User: The target is a bacterial DUF433 domain-containing protein.
Target sequence: MAKTSPVSVRLSPELLEEIEREARRTARPASRVIQSVLKEGVRMRRCPGIVFTAGPTGRRATVAGSGIDVWEVVRVYKSCKKDFAALSKALPQLSRPQLEAALYYYGCYPDEIEDRLKSEEESFNELSSRPFMQRFRV
Starting minibinder sequence: MSFLIELLGLANEKYRQKALVRVRALFDFYVSGKGKMSKEQLMDRMKFTVFRYLYASIKERERERERER

The predicted pose of the binder on its target:
């Protein structure tokens, strides 16, 4: 497929200023902010009920209005052997549409969610292995 | 609960406050009785939350020390 060329767009001065302000706030190049906002916007249009939030381990997909990340829903879903009824009982604060939105996002972007799950588990294990954590393992 | 609070004492103020807000919300939801969250499920979610924020605090501190060398 031959579509690897850059795409050019004209941005209004007002929008560019908003992008530059966000770049300064996050200490990121403006080009990276633009790429991120476009990706998130496209995904939010494809996956209703999903937003993107900053968290302790970076930006990620979150079920709108809940504070629960898509990867967290998927973690529970897998522990329930992908049984939706069991998932609903294990995450009772989420409505059926909220759970469905998370699983739909997972279906659309499975590699992203799987990579996040692996990263979060690795971080948890690394913290748990630190010597000062010895007192808290019991 | 007290061991999780003790762990969060190791985190810097920024991460500690964010984790406490989330842990409080989980606990309030559990005691409200509006869902069927078990005590085991509550504890697992609180523990994972504390660990995520503590880890972030520790990694930020480590990056700052590396920059100062």

Model: Every structure and binding outcome here comes from computed predictions rather than measurement.

User: Explain what R22S with F29W does to the binding of the starting design, our reference.

Model: The pair is predicted to impair binding. In the reference's second helix, Arg22 hydrogen-bonds to the target's Gly67 backbone and pairs with its Glu72, while Phe29 lies against the target's Pro92 and Gln93. The mutant has no reliable placement. Serine may be too short, or tryptophan too bulky.

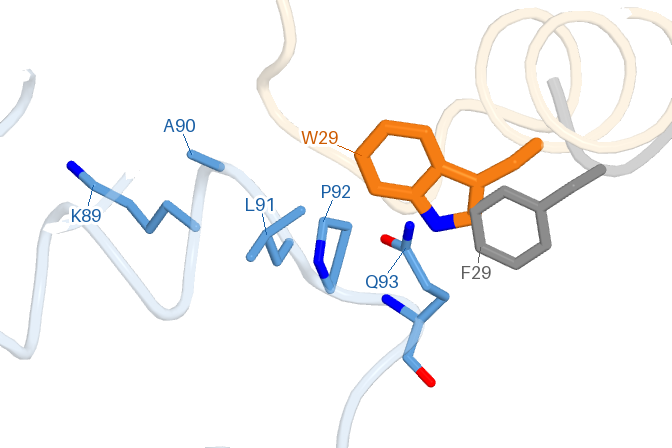
F29W near the target's Pro92 and Gln93, with the old side chain gray, the new one orange and target residues blue. Throughout, dashed lines are the polar contacts of just the one model drawn; the text follows the consensus of the predictions, so the two can differ.

User: Do R22Q and R52Q reduce affinity?

Model: Yes, predicted affinity decreases. The binder's Arg52, in the third helix, rests against the target's Pro56 and Trp71 and forms salt bridges with its Asp69, Glu72 and Glu120. Neutralizing both arginines may cost too much attraction to this acidic patch, though the mutant's position is too uncertain to tell.

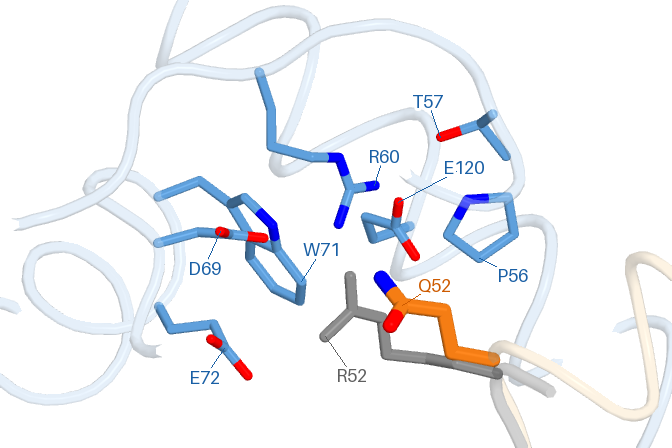
R52Q among the target's Pro56, Asp69, Trp71, Glu72 and Glu120.

User: Determine whether binding rises after L54I and Y55W.

Model: No, it is predicted to fall. The binder's Leu54 and Tyr55 both meet the target's Leu127, and Tyr55 also reaches its Ser123 and Glu126. Earlier branching or a larger ring could spoil that fit, but no dependable complex emerges to show which.

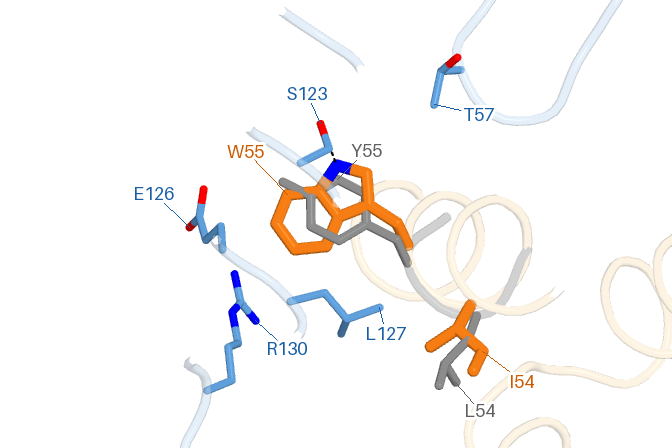
L54I and Y55W beside the target's Ser123, Glu126 and Leu127.

User: Explain what L7F with F48L does to binding.

Model: Together they impair modelled binding. Leu7, in the binder's first helix, touches the target's Met133 and Phe136, while the binder's Phe48 sits among its partner's Trp71, Arg75 and Phe124. The mutant cannot be placed with confidence. Losing an aromatic ring at 48 or crowding position 7 could be responsible.

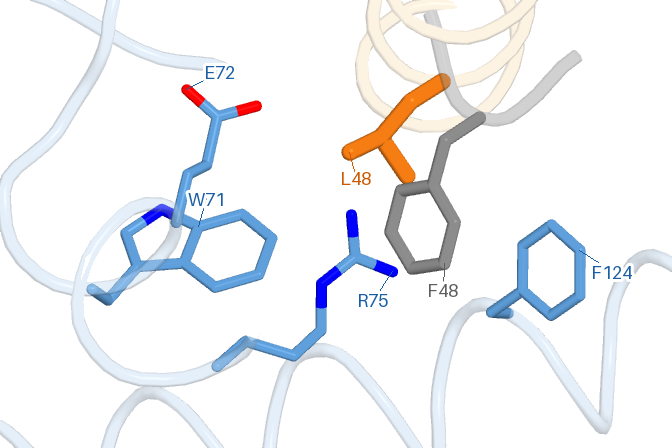
F48L with the target's Trp71, Arg75 and Phe124.

User: Do Q41N and R45Q reduce affinity?

Model: No, predicted affinity increases greatly, and this mutant becomes the reference. In the binder's third helix, Gln41 simply touches the target's Ala90, while Arg45 leans on the target's Leu91 and hydrogen-bonds to its Gln93. Their replacements both hydrogen-bond to the Ala90 backbone, and Gln45 keeps the Gln93 bond. The binder's Phe48 also gains contact with the target's Glu72, although Asp44 loses its salt bridge to the target's Arg75. Shorter amides seem to suit this exposed backbone, but the credit belongs to the pair.

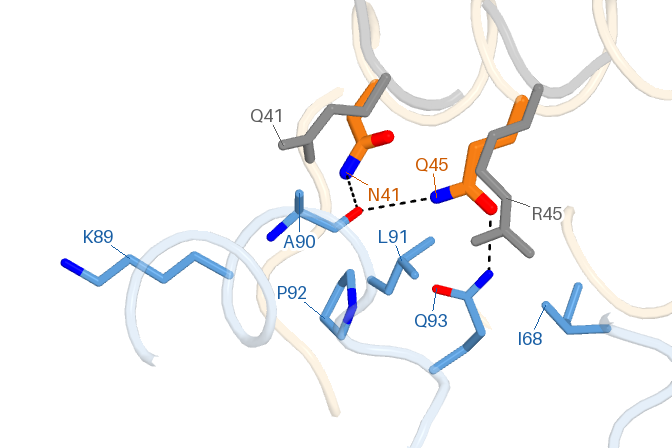
Q41N and R45Q beside the target's Ala90, Leu91 and Gln93.

User: Determine whether binding rises after R52S.

Model: No, it falls in the prediction. The binder's Ser52 only grazes the target's Pro56, giving up arginine's contact with Trp71 and its salt bridges to Asp69 and Glu72. Serine is probably too small to span this site.

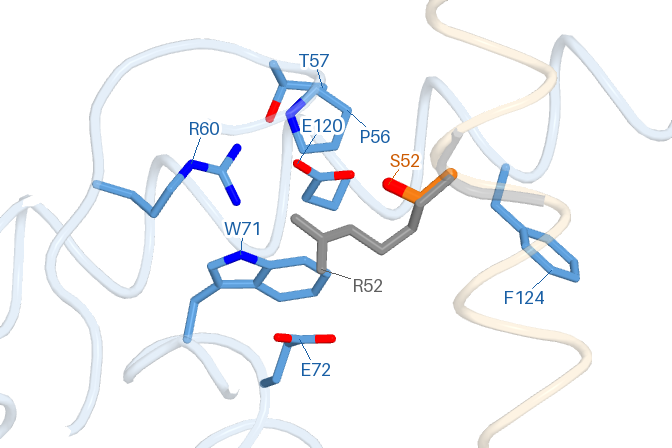
R52S near the target's Pro56, Trp71 and Glu72.

User: Explain what A56H does to binding.

Model: It is predicted to enhance binding and joins the reference. The binder's Ala56 touches only the target's Pro56, whereas histidine lies against the target's Thr57 and hydrogen-bonds to its Glu120. The binder's Arg52 and Tyr53 leave Pro56, but Lys14 now touches it and Tyr15 bonds to its backbone. Arg52 also gains a hydrogen bond to Thr57. The larger, polar ring apparently reaches partners that alanine cannot.

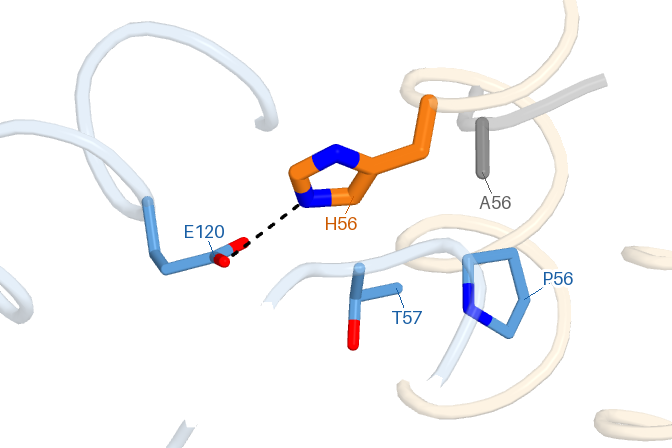
A56H with the target's Pro56, Thr57 and Glu120.

User: Do R22E and Q45N reduce affinity?

Model: Yes, predicted affinity drops sharply, and no trustworthy binding arrangement emerges. The binder's Arg22 pairs with the target's Glu72, which would likely repel a glutamate. Asparagine at 45 may also be too short to keep glutamine's hydrogen bonds to the target's Ala90 and Gln93.

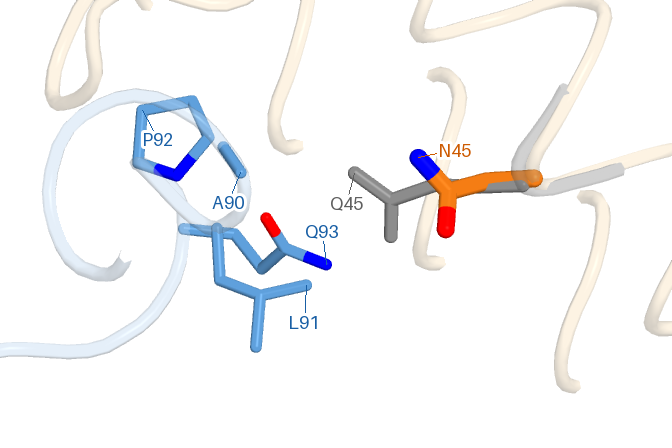
Q45N near the target's Ala90 and Gln93, with the mutant laid onto the reference's pose.

User: Determine whether binding rises after E6L and L7F.

Model: No, computed binding falls. The binder's Leu6 touches the target's Met133 and Phe136 but lacks glutamate's salt bridge to Arg135. Phe7 has no lasting contact, where leucine meets both Met133 and Phe136. The binder's Leu54 gains Met133, but its Phe3 and Leu10 lose the target's Phe136 and Phe132, suggesting that the first helix sits less well.

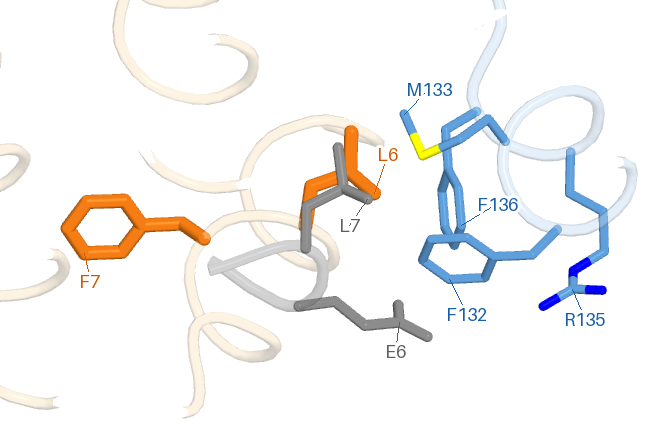
E6L and L7F beside the target's Phe132, Met133, Arg135 and Phe136.

User: Explain what F29Y with E62L does to binding.

Model: The pair impairs predicted binding. The binder's Tyr29 keeps phenylalanine's contacts with the target's Pro92 and Gln93 and adds a hydrogen bond to the Pro92 backbone. Leu62, however, only brushes the target's Arg130, which forms a salt bridge with glutamate. That loss may outweigh the gain, though other contacts shift too.

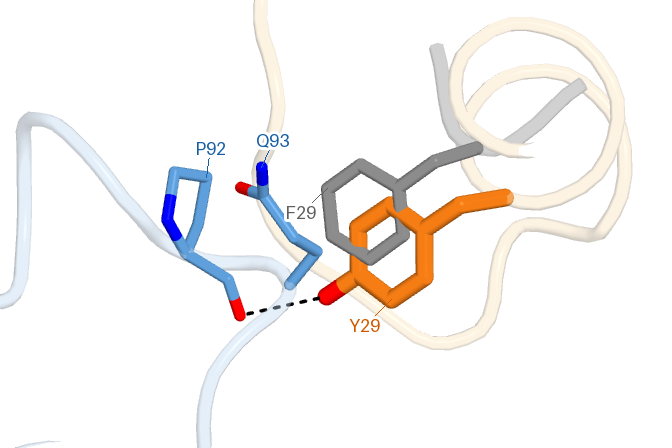
F29Y next to the target's Pro92 and Gln93.

User: Does K47W reduce affinity?

Model: No, predicted affinity seems steady, so the reference stays. The binder's Lys47 has no consistent partner in the reference. Tryptophan reaches the target's Phe136, but this extra aromatic contact brings no clear benefit.

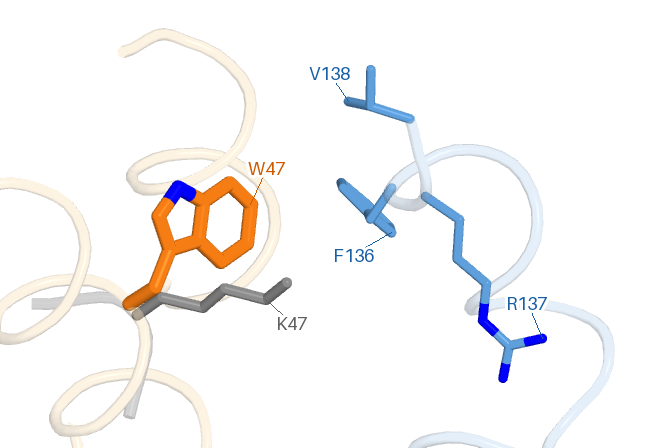
K47W near the target's Phe136, Arg137 and Val138.

User: Determine whether binding rises after K18Q and R52H.

Model: Yes, it is predicted to rise, and both mutations enter the reference. The binder's Gln18 touches the target's Pro56, as lysine does. His52 stays against the target's Thr57 and Trp71, trading arginine's Thr57 hydrogen bond and its salt bridges to Asp69 and Glu72 for a hydrogen bond to Glu120. The binder's Tyr55 also gains one to the target's Ser123. Unlike serine, histidine may fill the site, while avoiding arginine's repulsion from the target's Arg60 and Arg116. K18Q could contribute too.

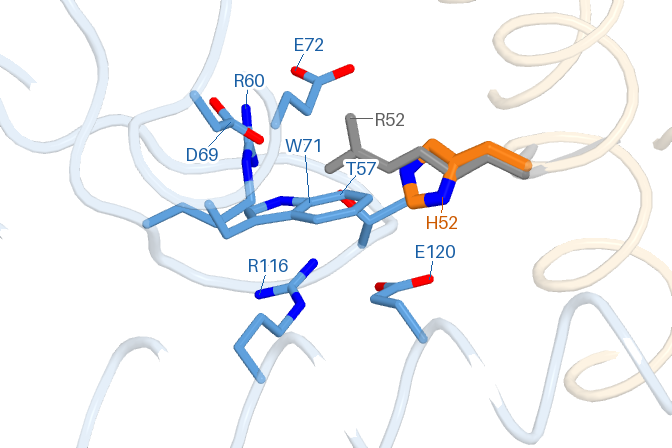
R52H among the target's Thr57, Arg60, Trp71, Arg116 and Glu120.

User: Explain what V31R does to binding.

Model: It leaves predicted binding essentially unchanged and is not kept. Neither valine nor arginine at this spot in the binder's second helix holds a contact with the target.

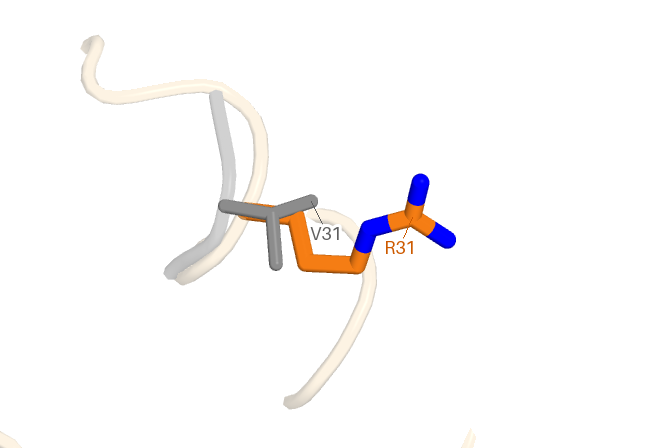
V31R, with no target residue close enough to draw.

User: Do D28R and F51Y reduce affinity?

Model: No, modelled affinity holds about level, and the reference stands. Binder position 28 makes no stable contact with either charge. Tyr51 meets the target's Phe124, Leu127 and Met133 just as phenylalanine does, so the hydroxyl seems tolerated, although the binder's Tyr55 loses its bond to the target's Ser123.

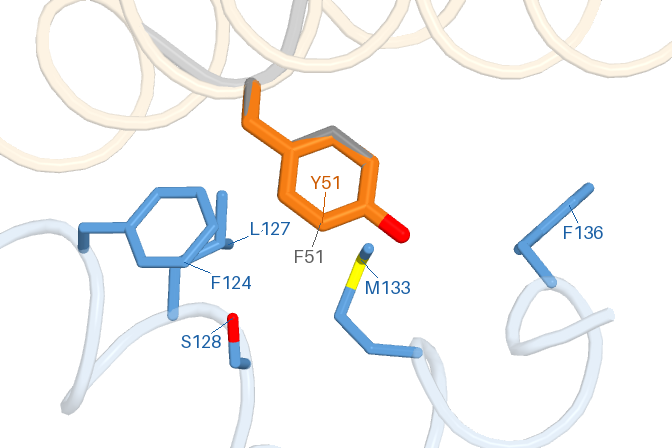
F51Y beside the target's Phe124, Leu127 and Met133.

User: Determine whether binding rises after I58V.

Model: No, it stays flat in the prediction, so isoleucine remains. The binder's Ile58 only skims the target's Leu127, Arg130 and Phe132, and valine still skims Leu127 and Arg130. There is probably little to lose here.

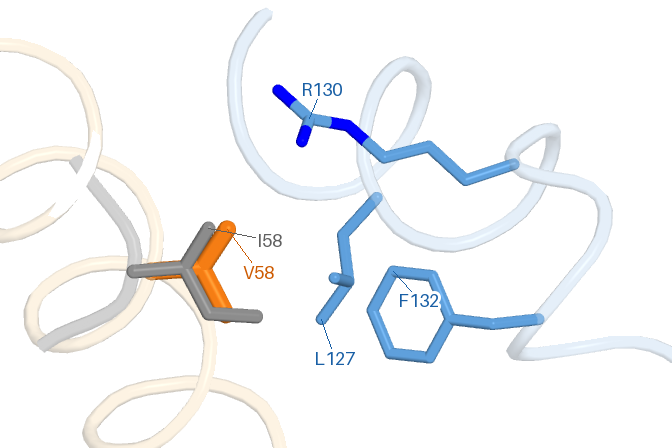
I58V near the target's Leu127, Arg130 and Phe132.

User: Explain what F51I does to binding.

Model: It leaves computed binding about the same and is not adopted. The binder's Ile51 keeps the target's Phe124 but loses Leu127 and Met133. The contacts do not explain why this costs so little.

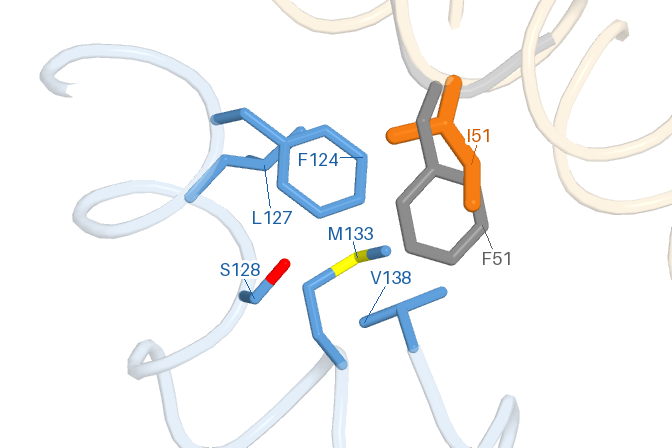
F51I with the target's Phe124, Leu127 and Met133.

User: Which design is best overall?

Model: The one carrying K18Q, Q41N, R45Q, R52H and A56H. It is predicted to bind far better than the start, with a confidently modelled interface.
Final sequence: MSFLIELLGLANEKYRQQALVRVRALFDFYVSGKGKMSKENLMDQMKFTVFHYLYHSIKERERERERER

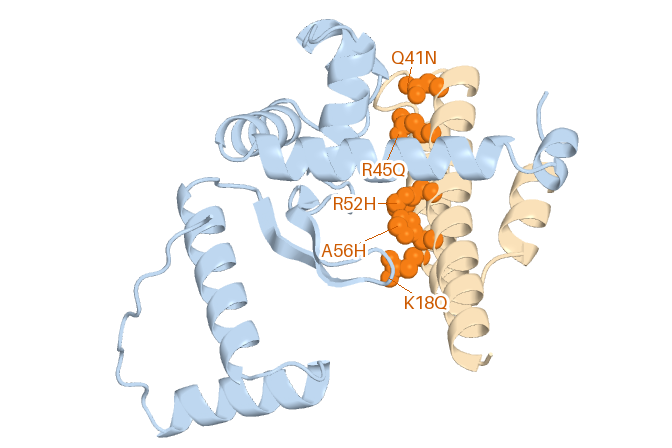
The final complex, with the target pale blue, the binder pale orange and side chains that differ from the start as orange spheres.

User: What does this target want from a binder?

Model: The predictions favor well-sized polar side chains along the binder's third helix: Asn41 and Gln45 bonding to the target's Ala90 backbone, and His52 and His56 reaching its Thr57 and Glu120. Around them, the binder's Phe48, Leu54 and Tyr55 cover the target's Trp71, Phe124 and Leu127. Position 51 accepts phenylalanine, tyrosine or isoleucine.

They also favor keeping the binder's Arg22 opposite the target's Glu72, Glu6 opposite Arg135 and Glu62 opposite Arg130, with Leu7 against Met133 and Phe136, and Phe29 against Pro92. Support for these, as for Phe48, Leu54 and Tyr55, comes from paired mutations, so their individual importance is uncertain.

The predictions disfavor a side chain as small as serine at 52 and, less certainly, phenylalanine at 7 or loss of the positive charge at 22, especially its reversal alongside a shortened residue 45. The changes tried at 28, 31, 47 and 58 offer no clear predicted gain.